The starting design was a 65-residue helical minibinder set against a polymerase nucleotidyl transferase domain-containing protein from Pseudonocardiaceae.

Target sequence: MIGTVGPVHYRSGMIDERAPLPASAARVAEDHLRRLDALVPGLVTGMHVVGSAALGDYHDGVSDLDVVAELSREPGDDELAALAEAHTGSGFQVQASYVREGELDGPPEQVADGPWANEGRLRAGERSAELNPVTWLVLARHAISVRGRKPRTPMDVPAAREFCRQNLASYWAPLLDQSAVLLSGRERGSPVLPDPVLWIALGPARPWHTVRTGEVISKTRAGEVAAEHWTDLAEPLAAMVEARAGKPVRLTVEHGEAALELGRRILADVRTCS

Starting sequence: MIDQIVEKFKEKMRQGAPYITAREVALAMAGFDEEEGLEFLDKMEANGLLTPEEAARQKRKVLGQ

The two are predicted to dock like this:
């Protein structure tokens, strides 16, 4: 039984094939490939699912589909406009980084800038945030290829750990400070919107885990690991994990404060990891 | 507080930011209840900081839809 195996005597890396792509995520990917093939025939030759769907944490009707896709050629202006069209309407759900064929076999810093789409907007001239060592770990270990061969993506665990340290310090720490200001002065027991609370709680928990272990896990699993580590926060974290799964959970100012406290503990803890 | 946050986004766009991400919008609503979230999103749309489609998507999240 997977749940009964103790961590000390279990040898990882040999035990599991990747989880299959949920049917709903597969339909989103297939629909997107159909749109791409209609709009830009022959351009997209690879597509690899990353993010929550690849990590077994896809919530139907809630989750975006995150992909890294491979292009057979450099797209011209007409092809860029067609890629942008593919991300409109139902394509809004697909978050994509487009790279050239073969680039996923090398390290992320060698990938040329290419188009990327987030929430219905295609961008060029900016580097996709997904071109980083953490995404490369996901590509190597967890990604599900829905078109093309699986890339031989190099892993650099020390680089991924360092990327996560920098992400916590430069991105999450200021956001936690900002969120603390926004939550201050709120009456106890007052309702709060779930999404911002879930983001400030579970967002830092993932890079925290990568700093500690060199592994990438889902937001749900990161929330569970954090609750096991800091048991006094377990009750509010369980509520947040339920809210992430789409259950109707009433979150209050106290849940926001628990999320802030978790973030503070994460920042302090990573300072002592080497 | 809502108007101050909207002004911060206006300044960010004036300084050349190409767009405002859904994550930035969500994080700006930390501590808001539903009514405040809807008011904020209306003002973001009215100021051209979110398209009608972007605002509608965020409102669905606020309403649990």
């Amino acid at each position: 039984m997977i749940g009964t195996v103790g961590p000390v005597h279990y040898r990882s890396g040999m035990i599991d094939e990747r989880a299959p792509l949920p049917a709903s995520a597969a339909r989103v990917a297939e629909d997107h490939l159909r749109r791409l093939d209609a709009l830009v025939p022959g351009l997209v030759t690879g597509m690899h699912v990353v993010g929550s769907a690849a990590l077994g944490d896809y919530h139907d009707g809630v989750s975006d589909l995150d992909v890294v896709a491979e292009l057979s050629r450099e797209p011209g202006d007409d092809e860029l406009a067609a890629l942008a069209e593919a991300h409109t309407g139902s394509g809004f759900q697909v978050q994509a980084s487009y790279v050239r064929e073969g680039e996923l076999d090398g390290p992320p810093e060698q990938v040329a800038d290419g188009p990327w789409a987030n929430e219905g907007r295609l961008r060029a001239g900016e580097r996709s945030a997904e071109l980083n060592p953490v995404t490369w770990l996901v590509l190597a270990r967890h990604a599900i290829s829905v078109r093309g061969r699986k890339p031989r993506t190099p892993m650099d665990v020390p680089a991924a750990r360092e990327f996560c340290r920098q992400n916590l310090a430069s991105y999450w720490a200021p956001l936690l400070d900002q969120s603390a200001v926004l939550l201050s002065g709120r009456e106890r027991g007052s309702p709060v919107l779930p999404d911002p609370v879930l983001w400030i709680a579970l967002g830092p928990a993932r890079p925290w885990h990568t700093v500690r272990t060199g592994e990438v896990i889902s937001k749900t699993r990161a929330g569970e690991v954090a609750a096991e580590h800091w048991t006094d926060l377990a009750e509010p974290l369980a509520a947040m994990v339920e809210a992430r799964a789409g259950k109707p959970v009433r979150l209050t100012v106290e849940h926001g404060e628990a999320a802030l406290e978790l973030g503070r503990r994460i920042l302090a803890d990573v300072r002592t990891c080497s | 507080m809502i108007d101050q946050i909207v002004e911060k986004f206006k300044e960010k766009m004036r300084q050349g930011a190409p767009y405002i991400t859904a994550r930035e919008v969500a994080l700006a609503m930390a501590g808001f209840d539903e009514e405040e979230g809807l008011e904020f999103l209306d003002k973001m749309e009215a100021n051209g900081l979110l398209t009608p489609e972007e605002a509608a998507r965020q409102k669905r999240k606020v309403l649990g839809q």

All structures and binding effects described here were predicted by computation, not measured. Residues numbered above 65 belong to the target, and all others to the binder. The binder's second helix lay against target Leu175, Leu193 and Trp199, and the following loop made backbone hydrogen bonds to Arg186 and Leu193. Binder Glu36 and Glu54 formed salt bridges with Arg186 and Arg121, respectively.

Round 1 combined Arg23Trp and Phe32Tyr. In helix 2, Arg23 had hydrogen-bonded to target Tyr171 and rested on Trp199, while Phe32, in the loop, had bonded to Leu193 backbone to backbone. Predicted affinity was much lower, and the starting sequence remained the working design. Trp23 lay against both target rings without the hydrogen bond, and Tyr32 kept the backbone link. The bulky indole or the added hydroxyl may have fitted poorly.

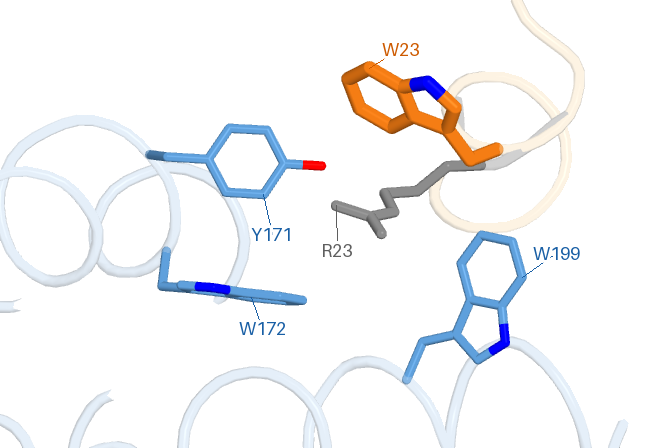
Arg23Trp beside target Tyr171, Trp172 and Trp199, with the old side chain gray, the new one orange and target residues blue. Throughout, dashed lines are the polar contacts of just the one model drawn; a bond that most other predictions lack is treated as absent in the text.

Round 2 made two loop edits, Ala30Lys and Phe32Asp. Ala30 had touched target Ser179 and Leu182, and Phe32 had held the link to Leu193. The pair brought a large predicted loss and was dropped. No reliable pose emerged, possibly because charges are costly to bury against this largely nonpolar surface.

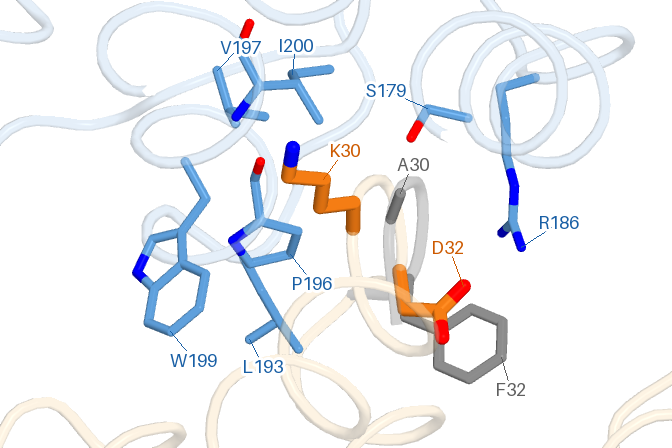
Ala30Lys and Phe32Asp laid onto the earlier pose, near target Ser179, Arg186, Leu193 and Trp199.

Round 3 introduced Ala22Ser and Glu34Arg. Ala22, in helix 2, had contacted target Glu119 and bonded to it through the backbone, whereas Glu34, in helix 3, had only grazed Leu193. The variant was predicted to bind more tightly and became the working design. Ser22 added a second hydrogen bond to Glu119, and Arg34 stayed peripheral. Either the hydroxyl or the charge reversal could have helped.

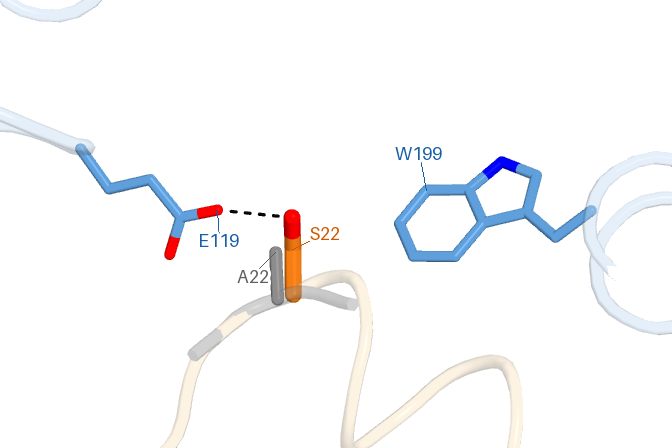
Ala22Ser with target Glu119 and Trp199.

In round 4, Arg23Asn and Glu36Gln replaced the binder's partners for target Tyr171 and Arg186. A large predicted loss ruled the variant out. Asn23 touched only Trp199, Gln36 scarcely reached Arg186, and the Tyr19–Arg121 and Ala30–Leu182 contacts disappeared. This wider loosening may have mattered more than either missing polar bond.

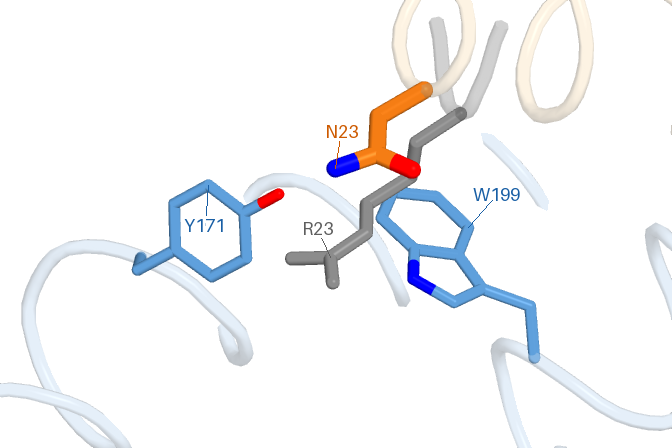
Arg23Asn with target Tyr171 and Trp199.

Round 5 tested Asp33Glu and Arg34Asp, where loop residue Asp33 had leaned on target Pro191 and Arg34 had brushed Leu193. The variant was predicted to bind far more weakly and was discarded. Glu33 made only glancing contacts, and Asp34 remained marginal. Such small contact changes did not explain the size of the effect.

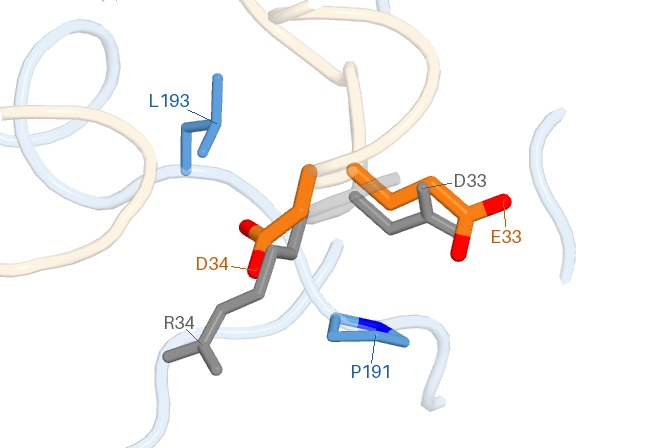
Asp33Glu and Arg34Asp with target Pro191 and Leu193.

Round 6 paired Tyr19Ile with Met29Pro. Tyr19, in a loop, had lain on target Arg121 and Arg123 and hydrogen-bonded to Asn118 and Arg123; Met29, in helix 2, had touched Leu193. Predicted affinity fell sharply, and neither edit was kept. The binder shifted, leaving Ile19 without a stable contact and Pro29 against Leu175 and Gln178. Removing the aromatic ring or distorting the helix with proline could each have unseated it.

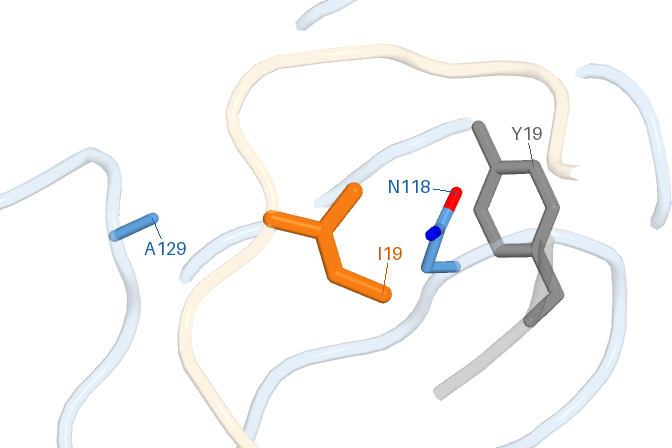
Tyr19Ile near target Asn118 and Ala129, with the old binder laid onto the new pose.

Round 7 comprised Ala26Gln and Val62Ser. Ala26, in helix 2, had barely reached target Asp195, Pro196 and Trp199, and Val62, in helix 4, had rested on Leu193. Predicted affinity was essentially unchanged, so the working design stood. Both new residues hydrogen-bonded to Asp195, and Gln26 also met Trp199. The new bonds may only have repaid the cost of stripping water from polar groups.

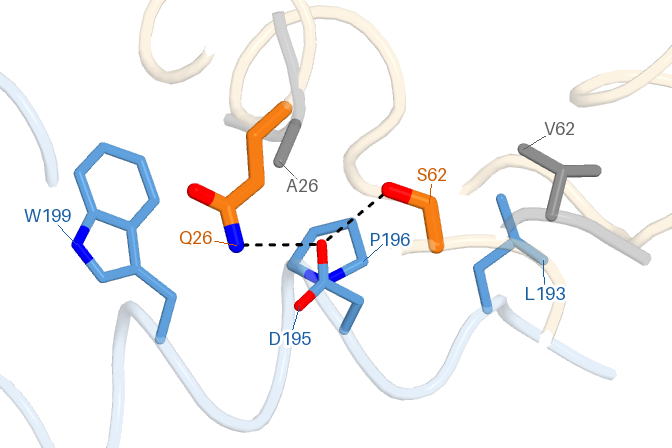
Ala26Gln and Val62Ser with target Leu193, Asp195, Pro196 and Trp199.

Round 8 brought together Ala28Gly and Gly31Leu. Ala28, in helix 2, had skimmed target Leu182, and the Gly31 backbone had bonded to Arg186. The result was a large predicted loss, and the edits were abandoned. The binder had no dependable pose. Leucine may have crowded a turn suited to glycine, while Gly28 may have weakened the helix.

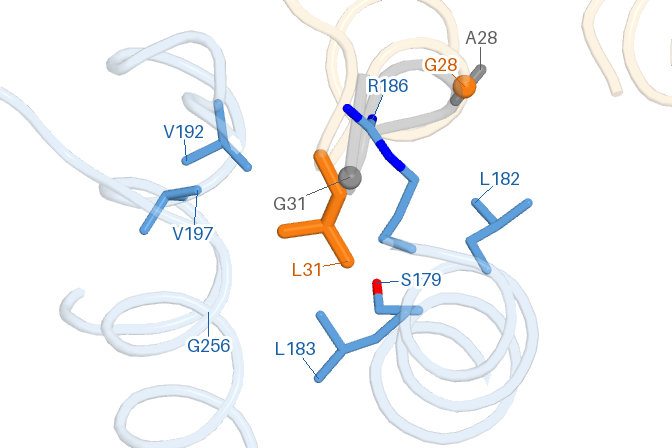
Gly31Leu and Ala28Gly near target Ser179, Leu182, Leu183 and Arg186.

In round 9, Arg23Val alone replaced the arginine that contacted target Tyr171 and Trp199. There was no clear predicted gain or loss, and Arg23 was retained. Val23 still touched Trp199 but made no bond to Tyr171. That bond therefore seemed dispensable, and its absence was unlikely to explain rounds 1 and 4.

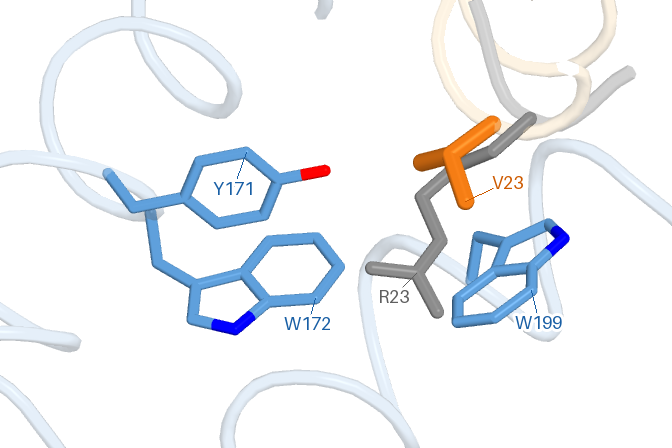
Arg23Val with target Tyr171, Trp172 and Trp199.

Round 10 applied Ile20Asn and Phe32Met. Loop residue Ile20 had hardly touched target Glu119, and Phe32 had supplied the backbone link to Leu193. Predicted affinity was higher, and both edits entered the working design. Met32 preserved the link and reached Leu182, while Asn20 had no lasting contact. Helix 1 gained contacts with Gln178, although Arg23 lost its bond to Tyr171. Flexible, nonpolar methionine may have fitted better, but its effect was not isolated.

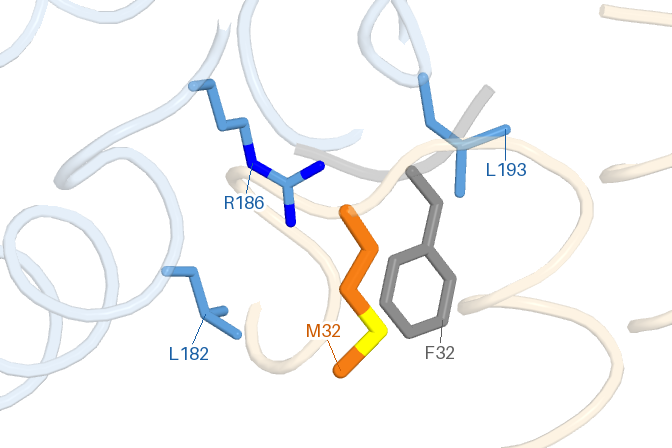
Phe32Met with target Leu182, Arg186 and Leu193.

Round 11 joined Glu36Asp to Gln65Arg. Glu36 had paired with target Arg186, and the terminal Gln65 had lain along Leu193, Pro194 and Asp195, bonding to the last one's backbone. Predicted binding stayed about level, and the edits were not adopted. Neither new residue held a steady contact, suggesting that both the salt bridge and the terminal contacts contributed little.

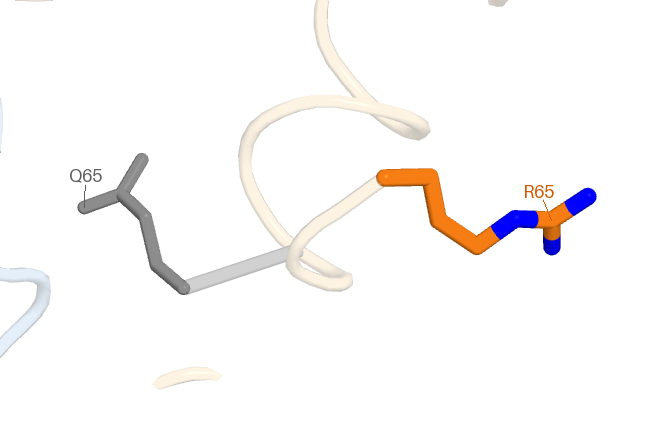
Gln65Arg with the old binder laid onto the new pose and no target residue close enough to draw.

Round 12 tested Leu27Gly, at a helix 2 position that touched target Tyr171, Trp172, Leu175, Trp199 and Ile200. The variant was predicted to bind about as tightly, and Leu27 stayed. Gly27 only brushed Leu175 and Trp199. The contacts did not explain why so much nonpolar packing could be spared.

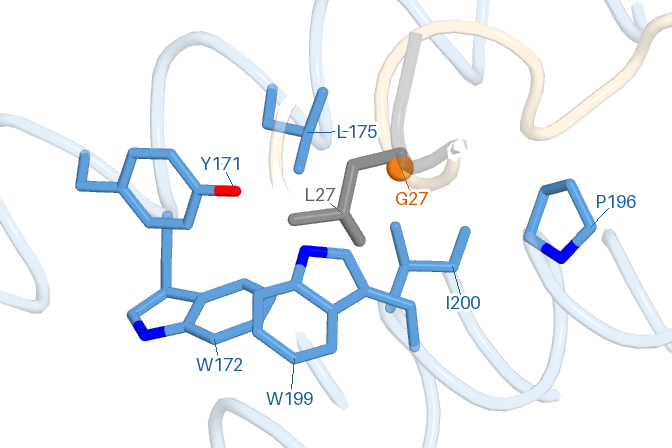
Leu27Gly near target Tyr171, Trp172, Leu175, Trp199 and Ile200.

Round 13 made the single edit Ala26Met, where alanine now rested on target Trp199. It gave a predicted gain and was carried forward. Met26 spread across Asp195, Pro196 and Trp199, and Tyr19 regained a hydrogen bond to Arg123, while helix 1 lost its Gln178 contacts. The long side chain probably covered surface that alanine left open, without the cost of burying glutamine's amide.

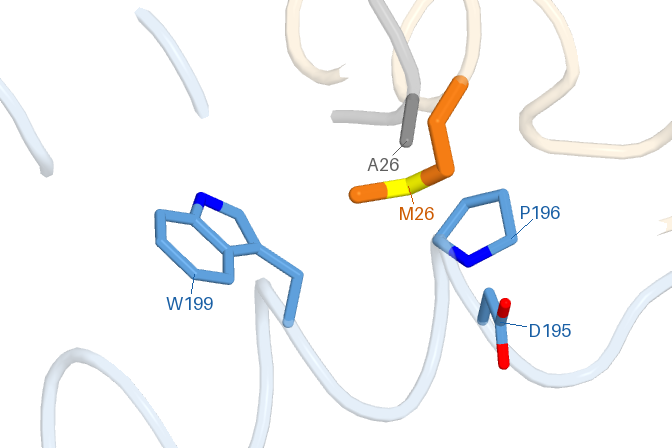
Ala26Met with target Asp195, Pro196 and Trp199.

Round 14 combined Gly31Gln and Val62Met, at residues that had bonded to target Arg186 and touched Leu193, respectively. Predicted affinity was far lower, leaving the working design as it was. Gln31 kept the backbone bond, added one to Ser179 and met Leu182 and Leu183; Met62 stayed on Leu193. However, Ala30 lost Leu182 and Gln65 lost Leu193. As in round 8, a side chain at position 31 may have strained the loop, though neither round tested it alone.

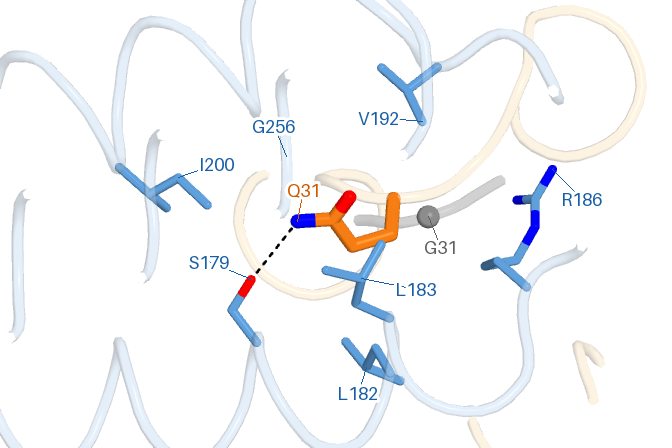
Gly31Gln near target Ser179, Leu182, Leu183 and Arg186.

Round 15 introduced Ser22Ala and Gln65Lys. Ser22 had made two hydrogen bonds to target Glu119, and Gln65 had contacted Leu193 through Asp195. No appreciable change was predicted, and the variant was set aside. Ala22 kept the backbone bond, Arg23 added another to Glu119, and Lys65 had no stable partner. This cast doubt on the serine hydroxyl as the source of the predicted gain in round 3.

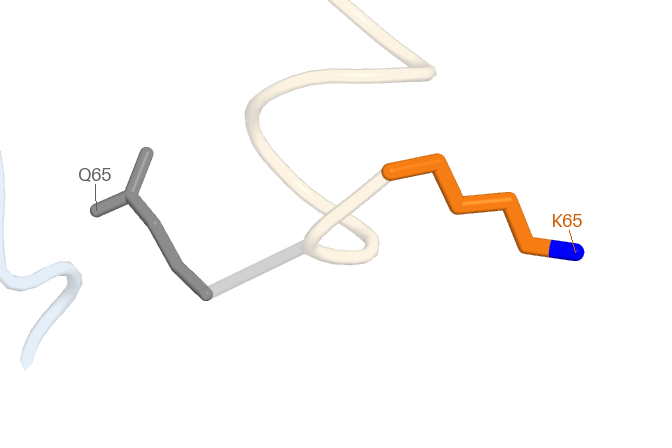
Gln65Lys with the old binder laid onto the new pose and no target residue near enough to show.

In round 16, the edits were Ala30Phe and Arg34Glu. Ala30 had touched target Leu182, and Arg34 had grazed Leu193. Predicted affinity held steady, and the working design was kept. Phe30 entered a hydrophobic pocket including Leu183, Pro196, Val197, Ile200 and Leu260, while Glu34 stayed peripheral and Gln65 lost contacts. Any benefit from the ring may have been offset by those losses or the charge reversal.

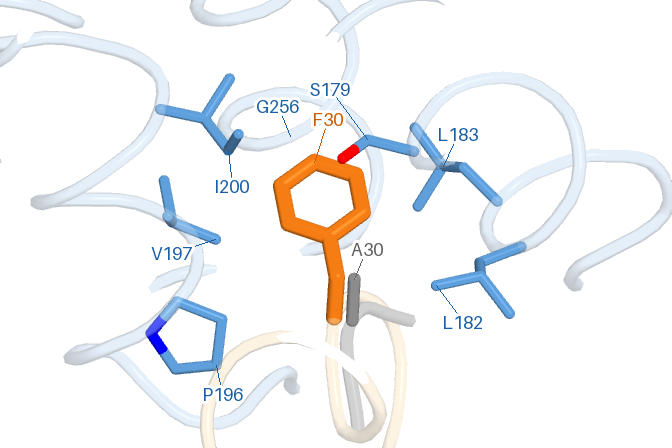
Ala30Phe near target Leu182, Leu183, Pro196, Val197 and Ile200.

Round 17 tested Gln65Leu, removing the amide that lay beside target Leu193, Pro194 and Asp195. The predicted effect was negligible, and Gln65 remained. Like arginine and lysine before it, leucine found no steady contact, consistent with a mobile terminus that contributed little.

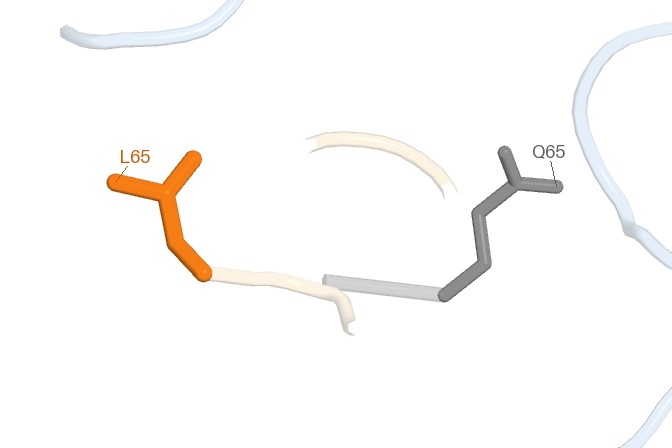
Gln65Leu with the old binder laid onto the new pose and no target residue within drawing range.

Round 18 tried Asp33Thr at the loop position resting on target Pro191. Predicted affinity was much the same, and the edit was not taken up. Thr33 kept that contact, which apparently did not require a negative charge.

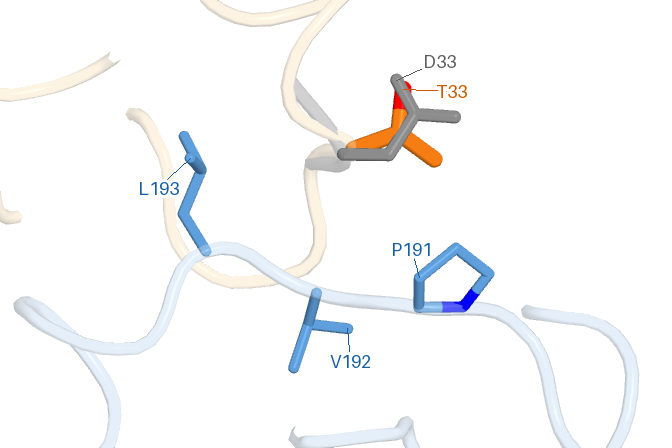
Asp33Thr with target Pro191, Val192 and Leu193.

The best design was the one from round 13, carrying Ile20Asn, Ala22Ser, Ala26Met, Phe32Met and Glu34Arg. It had a confidently modelled interface and was predicted to bind far more tightly than the start.

Final sequence: MIDQIVEKFKEKMRQGAPYNTSREVMLAMAGMDREEGLEFLDKMEANGLLTPEEAARQKRKVLGQ

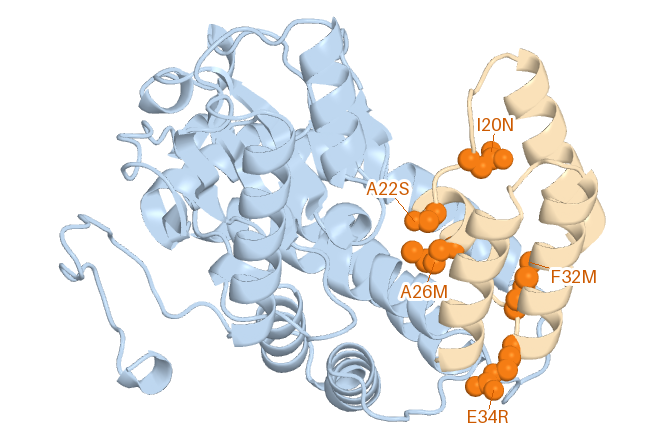
The final complex, with the target pale blue, the binder pale orange and side chains differing from the start as orange spheres.

Overall, the predictions favored a binder whose second helix and following loop covered the nonpolar surface around target Leu182, Leu193, Pro196 and Trp199. The clearest preference was for a long, nonpolar side chain at binder position 26, where methionine alone gave a predicted gain. With less certainty, because the edits came in pairs, they favored methionine at 32 and glycine at 31, whose backbones bonded to Leu193 and Arg186, and tyrosine at 19 against Arg121 and Arg123. Position 22 suited a small residue with its backbone bonded to Glu119, and position 30 accepted alanine or phenylalanine. Positions 23, 27, 33 and 65 each tolerated a substitution made alone, and extra hydrogen bonds did not reliably raise predicted affinity. The changes to avoid, each seen only within a pair with a large predicted loss, were chiefly charges at 30 and 32, larger residues at 31, proline in helix 2 and removal of the Tyr19 ring.